The target is an actinomycete protein of peptidase inhibitor family I36, or possibly one domain of it: MRNFAASVTGMTLALGALSLTVAPTATAATSCPSGTVCIRETNGTILDKNIFRSYGPHNLSNVTGVRVVVNNQTGGAAFQLCLGYNGTNCGDENRDTGEYPPHDMTPINSLYLVR

The starting design is a 65-residue minibinder: YSNYKDKLVKIIESKKEKAKSGGSAGVAALKAEVESYIELFETYFPNNKDGKEIIKELREILAEL

Computed backbone of the complex, before any changes:
Amino acid sequence: MRNFAASVTGMTLALGALSLTVAPTATAATSCPSGTVCIRETNGTILDKNIFRSYGPHNLSNVTGVRVVVNNQTGGAAFQLCLGYNGTNCGDENRDTGEYPPHDMTPINSLYLVR
Amino acid sequence: YSNYKDKLVKIIESKKEKAKSGGSAGVAALKAEVESYIELFETYFPNNKDGKEIIKELREILAEL
Repeated sequence: MRNFAASVTGMTLALGALSLTVAPTATAATSCPSGTVCIRETNGTILDKNIFRSYGPHNLSNVTGVRVVVNNQTGGAAFQLCLGYNGTNCGDENRDTGEYPPHDMTPINSLYLVR
Repeated sequence: YSNYKDKLVKIIESKKEKAKSGGSAGVAALKAEVESYIELFETYFPNNKDGKEIIKELREILAEL
């Protein structure tokens, strides 16, 4: 017999201008929009900064550790993972749509969307 | 020009020494990490010159573990 833990952890908001309420601009999503390539976090969410739409290179920021790449582009478009920034030193083109196997993407510095 | 290859190898070599001091569990964890990187490069970079070199270096490290 026991009721749960109470839980109300009061979120006392702080104060200070330094409260980075910018925080998680991470409007997280669980699906990758049509026409994009996304990088899904291991907890299943997709941060807005990791939704890529325009063709060409996209530098990655704070993509370290295991992630899932989702190719939801249309028209048979591909993506490449690139070892350098600015779409340099890229691997093979990947045109299959859907979720790719999870991999540790720490060595990856940019993503290139290919028409 | 990014030095991504040198960074990865240096990080793994540093972890190798720490793993040995952590006993067999530390070594097993590093083996899994190196295998995970090999899988990444084999999947996405099998025709990339630097990717092939990185795979070779990672396999040598793995064989020493």

The site combines strands and loops of the target. Leu81, Leu83, Pro107 and Ile108 supply a hydrophobic surface, accompanied by the rings of Tyr100 and His103 and by the polar Asn89, Asp92 and Asp104. The binder meets it mainly with its second helix and the loop that follows. All structures and binding effects described here are computed, not measured. Each variant is made from, and compared with, the best design so far, called the working design.

Glu39Asp, in the second helix, leaves predicted affinity about where it was. The glutamate only grazes target His103, whereas the shorter aspartate lies against it and forms a hydrogen bond. An added polar contact need not bring a net gain, and the starting design remains the working design.

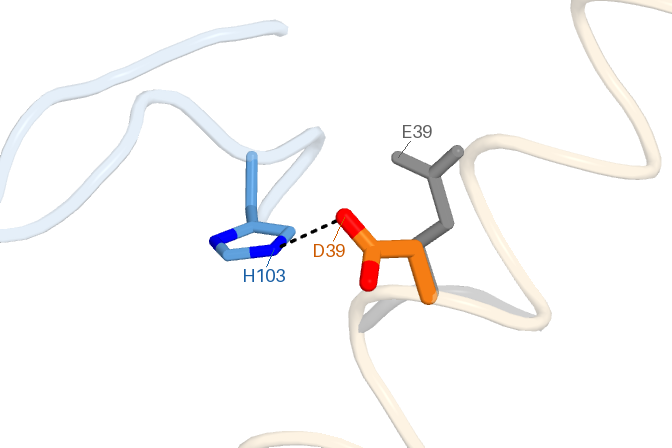
Glu39Asp beside target His103, with the old side chain in gray, the new one in orange and the target in blue. Only one of the repeated predictions is pictured each time, with dashes for its possible hydrogen bonds; only those that persist from model to model count as bonds in the text.

Tyr44Phe also makes little difference to predicted affinity. Either ring sits against target Phe79, Leu81, Asn94, Tyr100 and His103, and the hydrogen bond to target Asp92 survives, since it joins the two backbones. Nearby, binder Thr43 gains a bond to target His103 while binder Tyr37 loses one to target Asp104. The hydroxyl at position 44 appears dispensable, but the tyrosine stays.

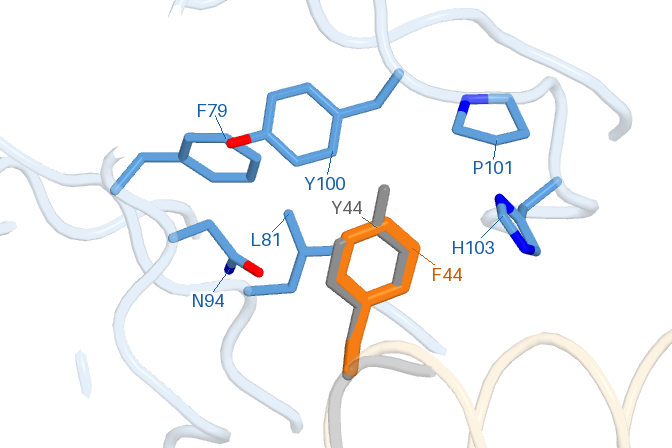
Tyr44Phe among target Phe79, Leu81, Asn94, Tyr100, Pro101 and His103.

With Asp50Thr, in the third helix, predicted affinity holds steady. Threonine preserves the hydrogen bond to target Asn89 and adds contact with target Leu83, which suggests that a neutral polar group serves as well here as a charged one. The mutation is not kept.

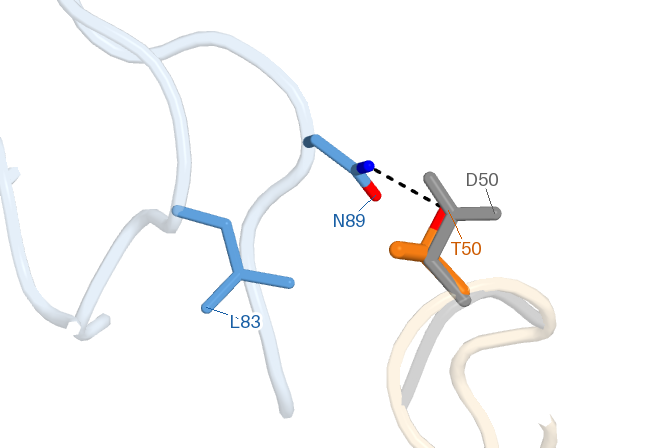
Asp50Thr with target Leu83 and Asn89.

Phe45Ile makes predicted affinity fall sharply. From the loop after the second helix, the phenylalanine reaches target Leu81, Cys82, Leu83, Cys90, Gly91 and Ile108; with isoleucine, the binder can no longer be placed reliably on the target. Both residues are hydrophobic, so the likely difficulty is shape: a short, branched side chain cannot cover the same surface as a flat ring.

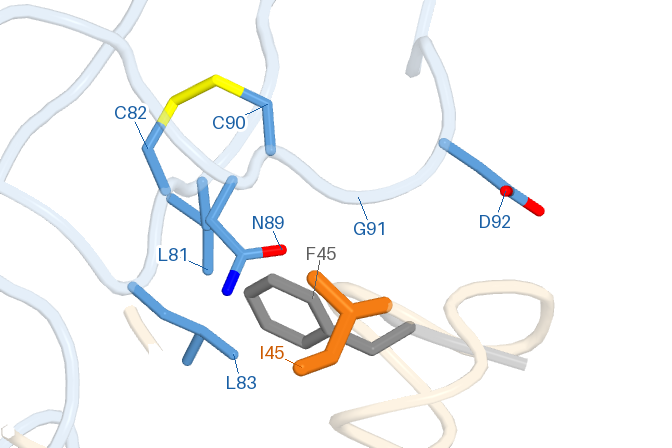
Phe45Ile, overlaid on the earlier pose, with target Leu81 to Leu83 and Asn89 to Asp92.

Ile54Leu has no appreciable effect on predicted affinity and is set aside. This third-helix position gives up a glancing contact with target Leu83, and binder Tyr37 again loses its hydrogen bond to target Asp104. Neither interaction seems to contribute much.

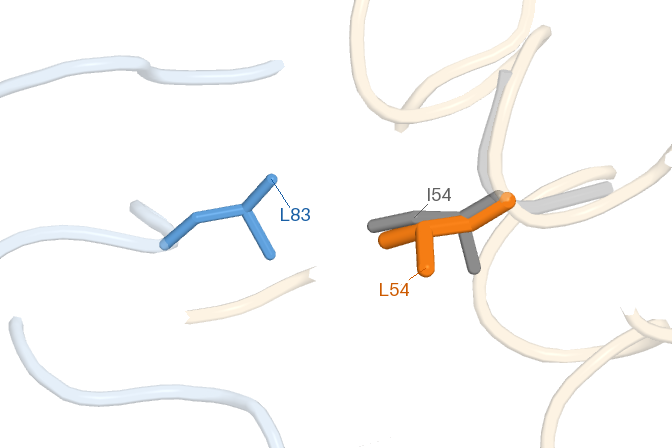
Ile54Leu near target Leu83.

After Leu40Lys, predicted affinity falls steeply. The leucine projects from the second helix onto target His103, Pro107 and Ile108, while the lysine variant has no dependable bound structure. Placing a charge against this largely nonpolar patch probably strips it of water without adequate compensation.

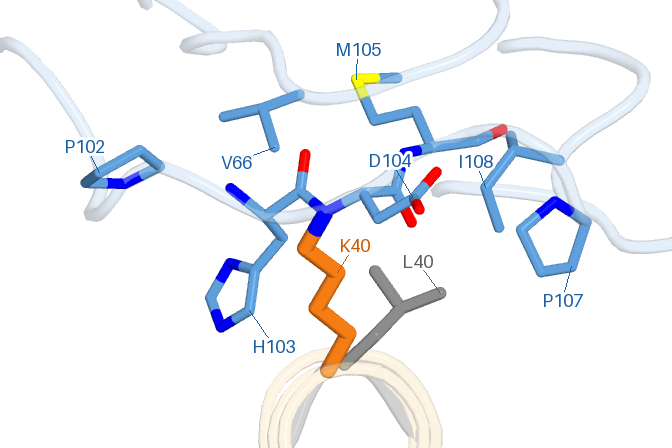
Leu40Lys, overlaid on the earlier pose, with target residues including His103, Pro107 and Ile108.

Asn47Asp lowers predicted affinity. The loop asparagine hydrogen-bonds to target Asp92, and its replacement brings a negative charge close to that same carboxylate. Because the two side chains are nearly identical in shape, the likely cause is the exchange of a hydrogen-bond donor for a repelling charge. The working design keeps its asparagine.

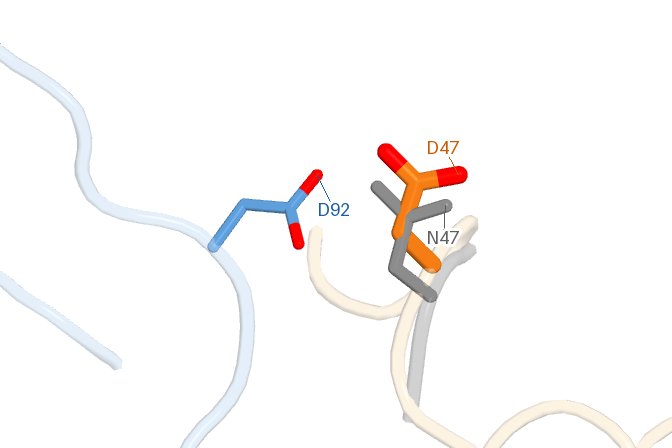
Asn47Asp beside target Asp92.

Tyr4Gln, Tyr37Gly, Leu40Ala and Phe41Ile together produce a large fall in predicted affinity. In the working design, Tyr4 touches target Leu83, Gly84 and Asn89, and the other three residues all lean on target Pro107. The variant's position on the target is uncertain. It sheds much hydrophobic surface, and glycine may loosen the second helix, but no single mutation can be blamed.

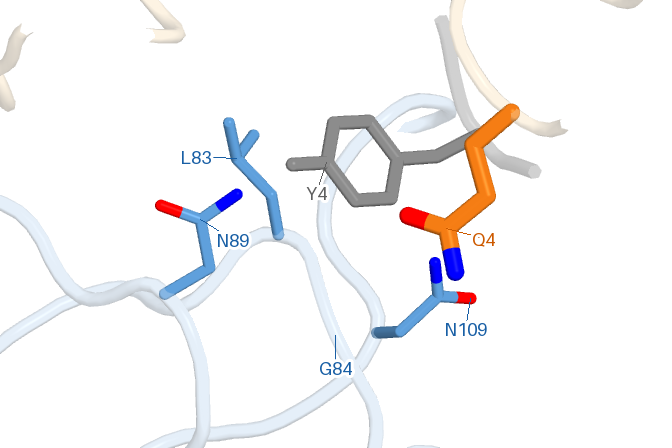
Tyr4Gln, overlaid on the earlier pose, with target Leu83, Gly84, Asn89 and Asn109.

When Tyr4Asn, Tyr37Met, Asn48Trp and Gly51Tyr are combined, predicted affinity falls. Binder Asn4 bonds to the backbone of target Leu83, but Met37 only brushes target Asp104 and Pro107, and binder Tyr51 finds no lasting partner. Binder Trp48 rests on target Leu83 and Asn89, replacing hydrogen bonds to Asn89 and the Cys90 backbone. The binder's Asp50 and Phe41 also lose their respective holds on target Asn89 and Pro107. The thinner polar network may matter, although the four effects cannot be separated.

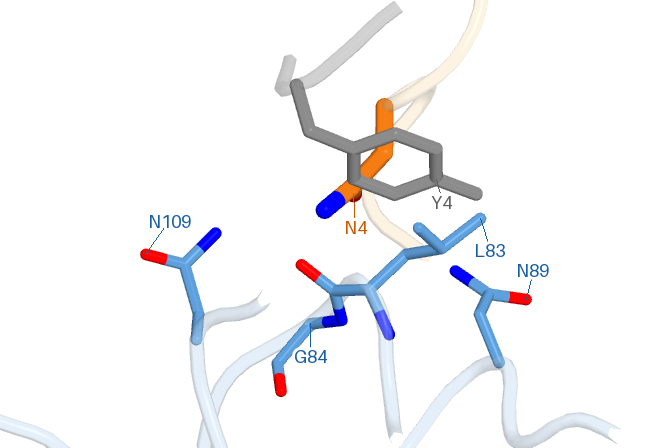
Tyr4Asn with target Leu83, Gly84, Asn89 and Asn109.

Pro46Lys leaves predicted affinity essentially unchanged. Proline lies against target Asp92, whereas lysine makes a backbone hydrogen bond to it. The binder's Asn47 and Tyr37 lose their hydrogen bonds, while its Tyr1, Tyr4 and Thr43 gain interactions with target Asn89, Pro107 and His103, respectively. These changes may roughly cancel, and proline is retained.

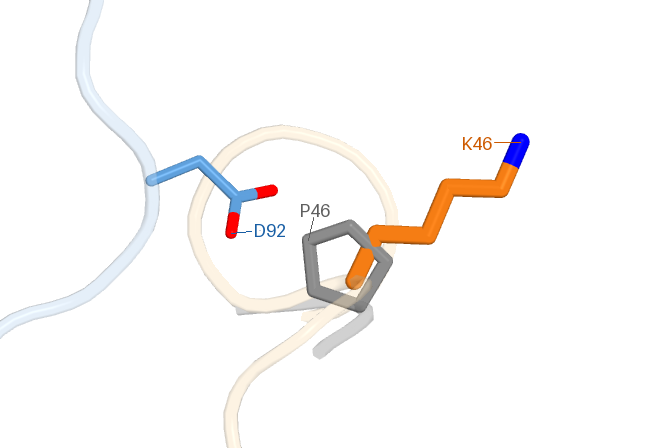
Pro46Lys beside target Asp92.

Ile55Val is neutral for predicted affinity and is not adopted. Neither side chain at this third-helix position stays in touch with the target, so the missing carbon takes nothing from the interface.

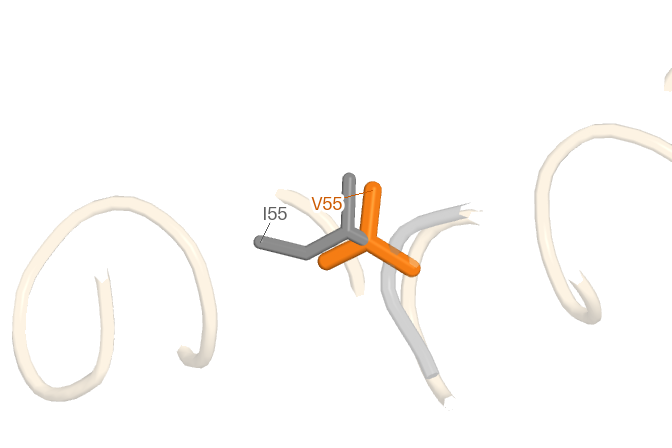
Ile55Val, with no target residue close enough to draw.

With Phe45Val, predicted affinity falls a long way. No trustworthy bound arrangement emerges, and valine has even less reach than isoleucine toward the target surface around Leu81, Leu83 and Ile108. The two results suggest that hydrophobic character alone cannot replace the ring at binder position 45.

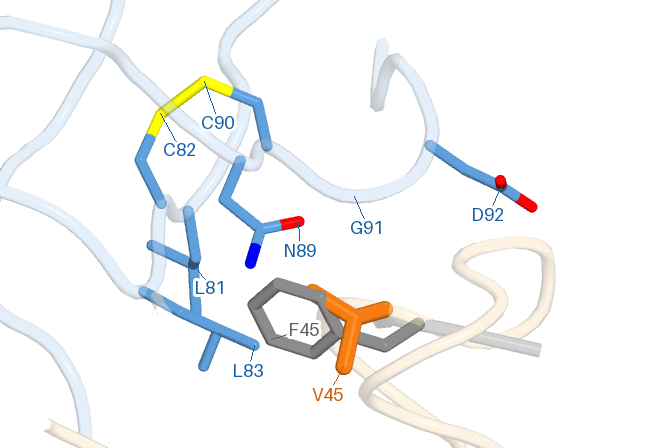
Phe45Val, overlaid on the earlier pose, with target Leu81 to Leu83 and Asn89 to Asp92.

Lys18Glu scarcely moves predicted affinity. It reverses a charge in the first helix, at a position where neither residue engages the target. The working design is still the starting sequence.

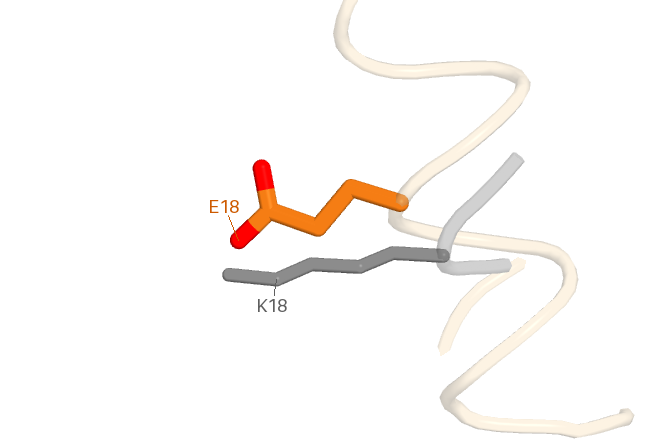
Lys18Glu, with no target residue within drawing range.

Tyr4Asp makes predicted affinity rise, and this variant becomes the working design. The tyrosine, near the binder's amino terminus, lies on target Leu83 and Gly84 and bonds to Asn89, while the aspartate has no persistent target contact. Elsewhere, binder Asp50 settles against target Asn89, and binder Tyr37 loses its bond to target Asp104. These contacts, mostly losses, do not explain the gain.

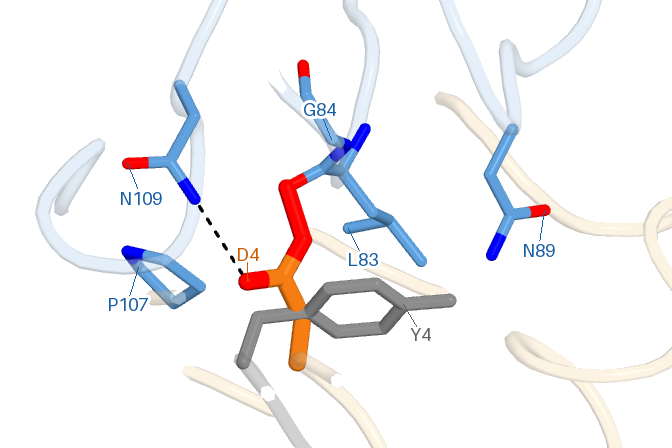
Tyr4Asp with target Leu83, Gly84, Asn89, Pro107 and Asn109.

Leu8Trp, Tyr37Lys, Thr43Leu and Phe45Tyr, made together on this new background, send predicted affinity far down. Beforehand, the binder's Leu8 and Tyr37 touch target Pro107, its Thr43 meets target His103, and its Phe45 covers the surface around target Leu81. The variant cannot be positioned with confidence. A bulky tryptophan, a charge near the proline or a buried hydroxyl at position 45 could each interfere, but none is tested alone.

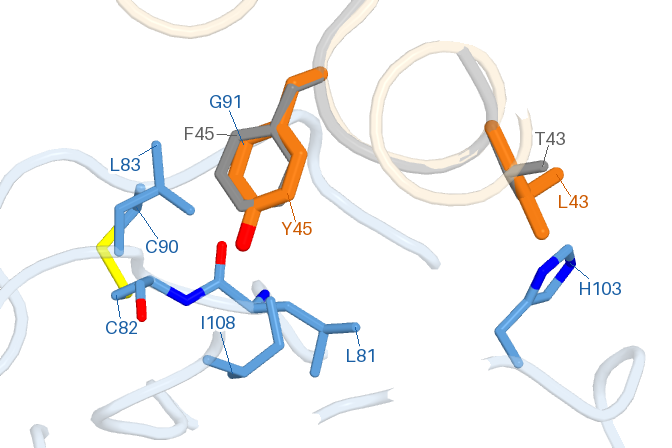
Phe45Tyr and Thr43Leu, overlaid on the earlier pose, with target residues including Leu81, Leu83, His103 and Ile108.

With Tyr1Asn, Tyr37Trp, Leu40Phe and Asn47Lys, predicted affinity rises, and all four mutations enter the working design. At the binder's terminus, Tyr1 contacts target Thr106, Pro107 and Asn109; Asn1 instead bonds to the backbones of target Val63 and Ile108, and through its own backbone to target Tyr85. In the second helix, Trp37 keeps contact with target Asp104 and Pro107 and adds His103, while binder Phe40 keeps target His103 and Ile108 and trades Pro107 for Leu81.

Binder Ser36 also gains hydrogen bonds to target His103. Against this, binder Lys47 only skims target Asp92, where asparagine made a bond, and the binder's Leu8 and Phe41 lose their packing against the target. Larger rings around His103 and a better anchored terminus are plausible reasons for the rise, but the credit belongs to the set.

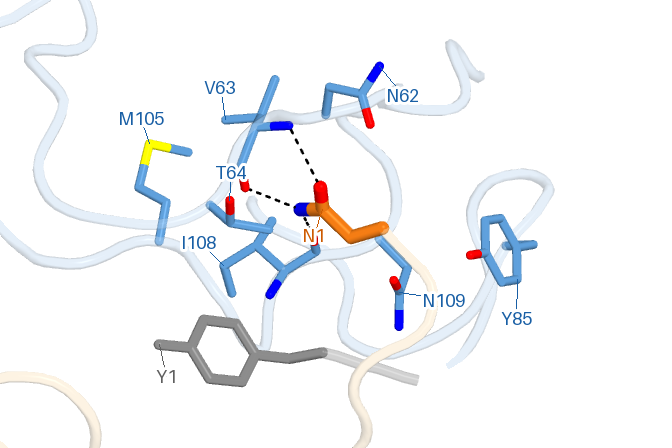
Tyr1Asn, with the old binder overlaid on the new pose, near target residues including Val63, Tyr85, Ile108 and Asn109.

Phe40Gly, Tyr44Ser, Phe45Val and Asp50Asn jointly cause a severe fall in predicted affinity. They remove three rings that converge on target Leu81 and alter a hydrogen-bond partner of target Asn89, leaving no credible model of the complex. Given its earlier effect, Phe45Val might suffice, so the result says little about the other three.

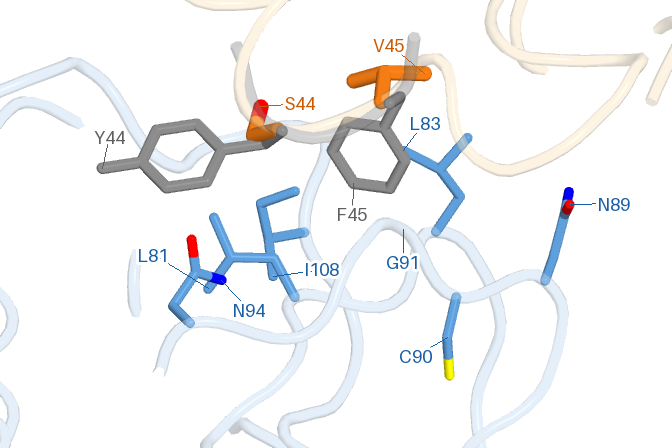
Tyr44Ser and Phe45Val, overlaid on the earlier pose, with target residues including Leu81, Leu83, Asn94 and Ile108.

Glu33Leu lowers predicted affinity greatly. The glutamate, in the second helix, has no stable contact with the target, and leucine just reaches target Asp104. The binder's Asp4, Leu8 and Phe41 gain packing contacts, but its Ser36 loses the bonds to target His103, and its Asn1 the bond to target Tyr85. This pattern suggests a shift in how the binder sits, although the local contacts do not explain so large an effect.

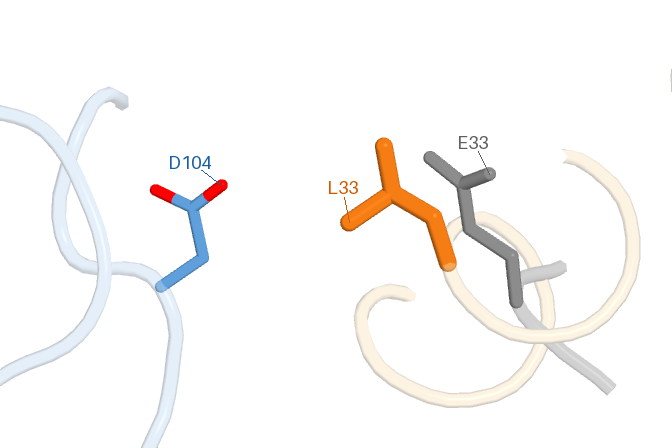
Glu33Leu near target Asp104.

Glu60Lys leaves predicted affinity much the same. Neither residue at this third-helix position makes sustained contact with the target, and the charge reversal is not carried forward.

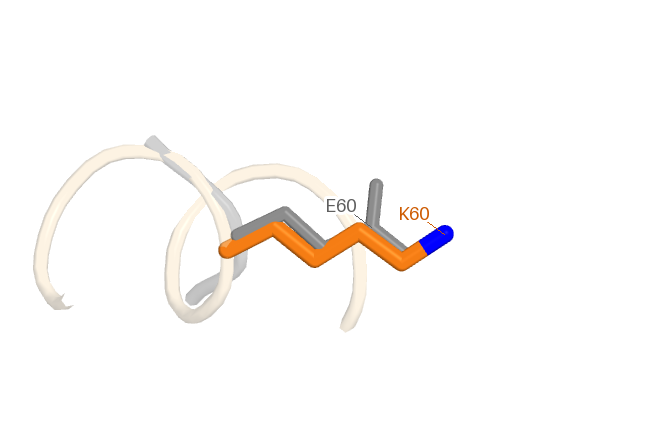
Glu60Lys, with no target residue near enough to show.

The best design overall carries Tyr1Asn, Tyr4Asp, Tyr37Trp, Leu40Phe and Asn47Lys. Its predicted affinity is far above that of the starting design, and its interface is modelled with confidence.

Its sequence is: NSNDKDKLVKIIESKKEKAKSGGSAGVAALKAEVESWIEFFETYFPKNKDGKEIIKELREILAEL

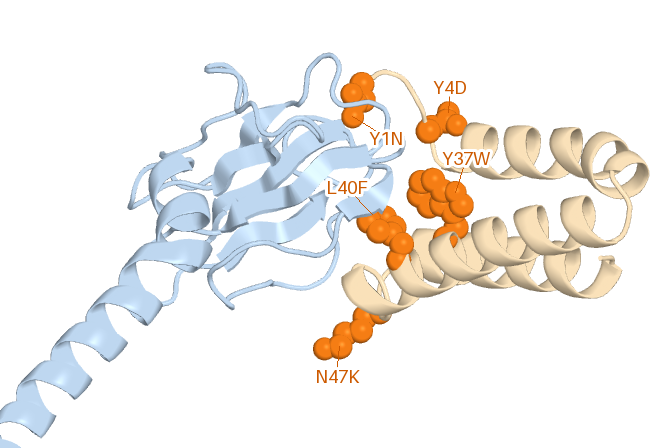
The whole final complex, with the target pale blue, the binder pale orange and the side chains that differ from the start as orange spheres.

Against this target, the predictions favor an aromatic binding face edged with hydrogen bonds. The clearest preference is for phenylalanine at binder position 45, spread over target Leu81, Leu83, Cys90, Gly91 and Ile108. Position 44 accepts tyrosine or phenylalanine, with its backbone bonded to target Asp92. Position 40 suits a substantial hydrophobic side chain against target His103 and Ile108, and the best design pairs phenylalanine there with tryptophan at 37. Around these rings, the binder's Asn48 and Asp50 bond to target Asn89, its Ser36 to target His103 and its Asn1 to the target backbone. Asn1, Trp37, Phe40 and Lys47 are supported only as a group.

The predictions also favor aspartate over tyrosine at binder position 4 and glutamate over leucine at 33, although neither preferred residue steadily touches the target. They disfavor short, branched side chains at 45, lysine at 40, aspartate at 47 opposite target Asp92, and wholesale trimming of the second helix's hydrophobic face.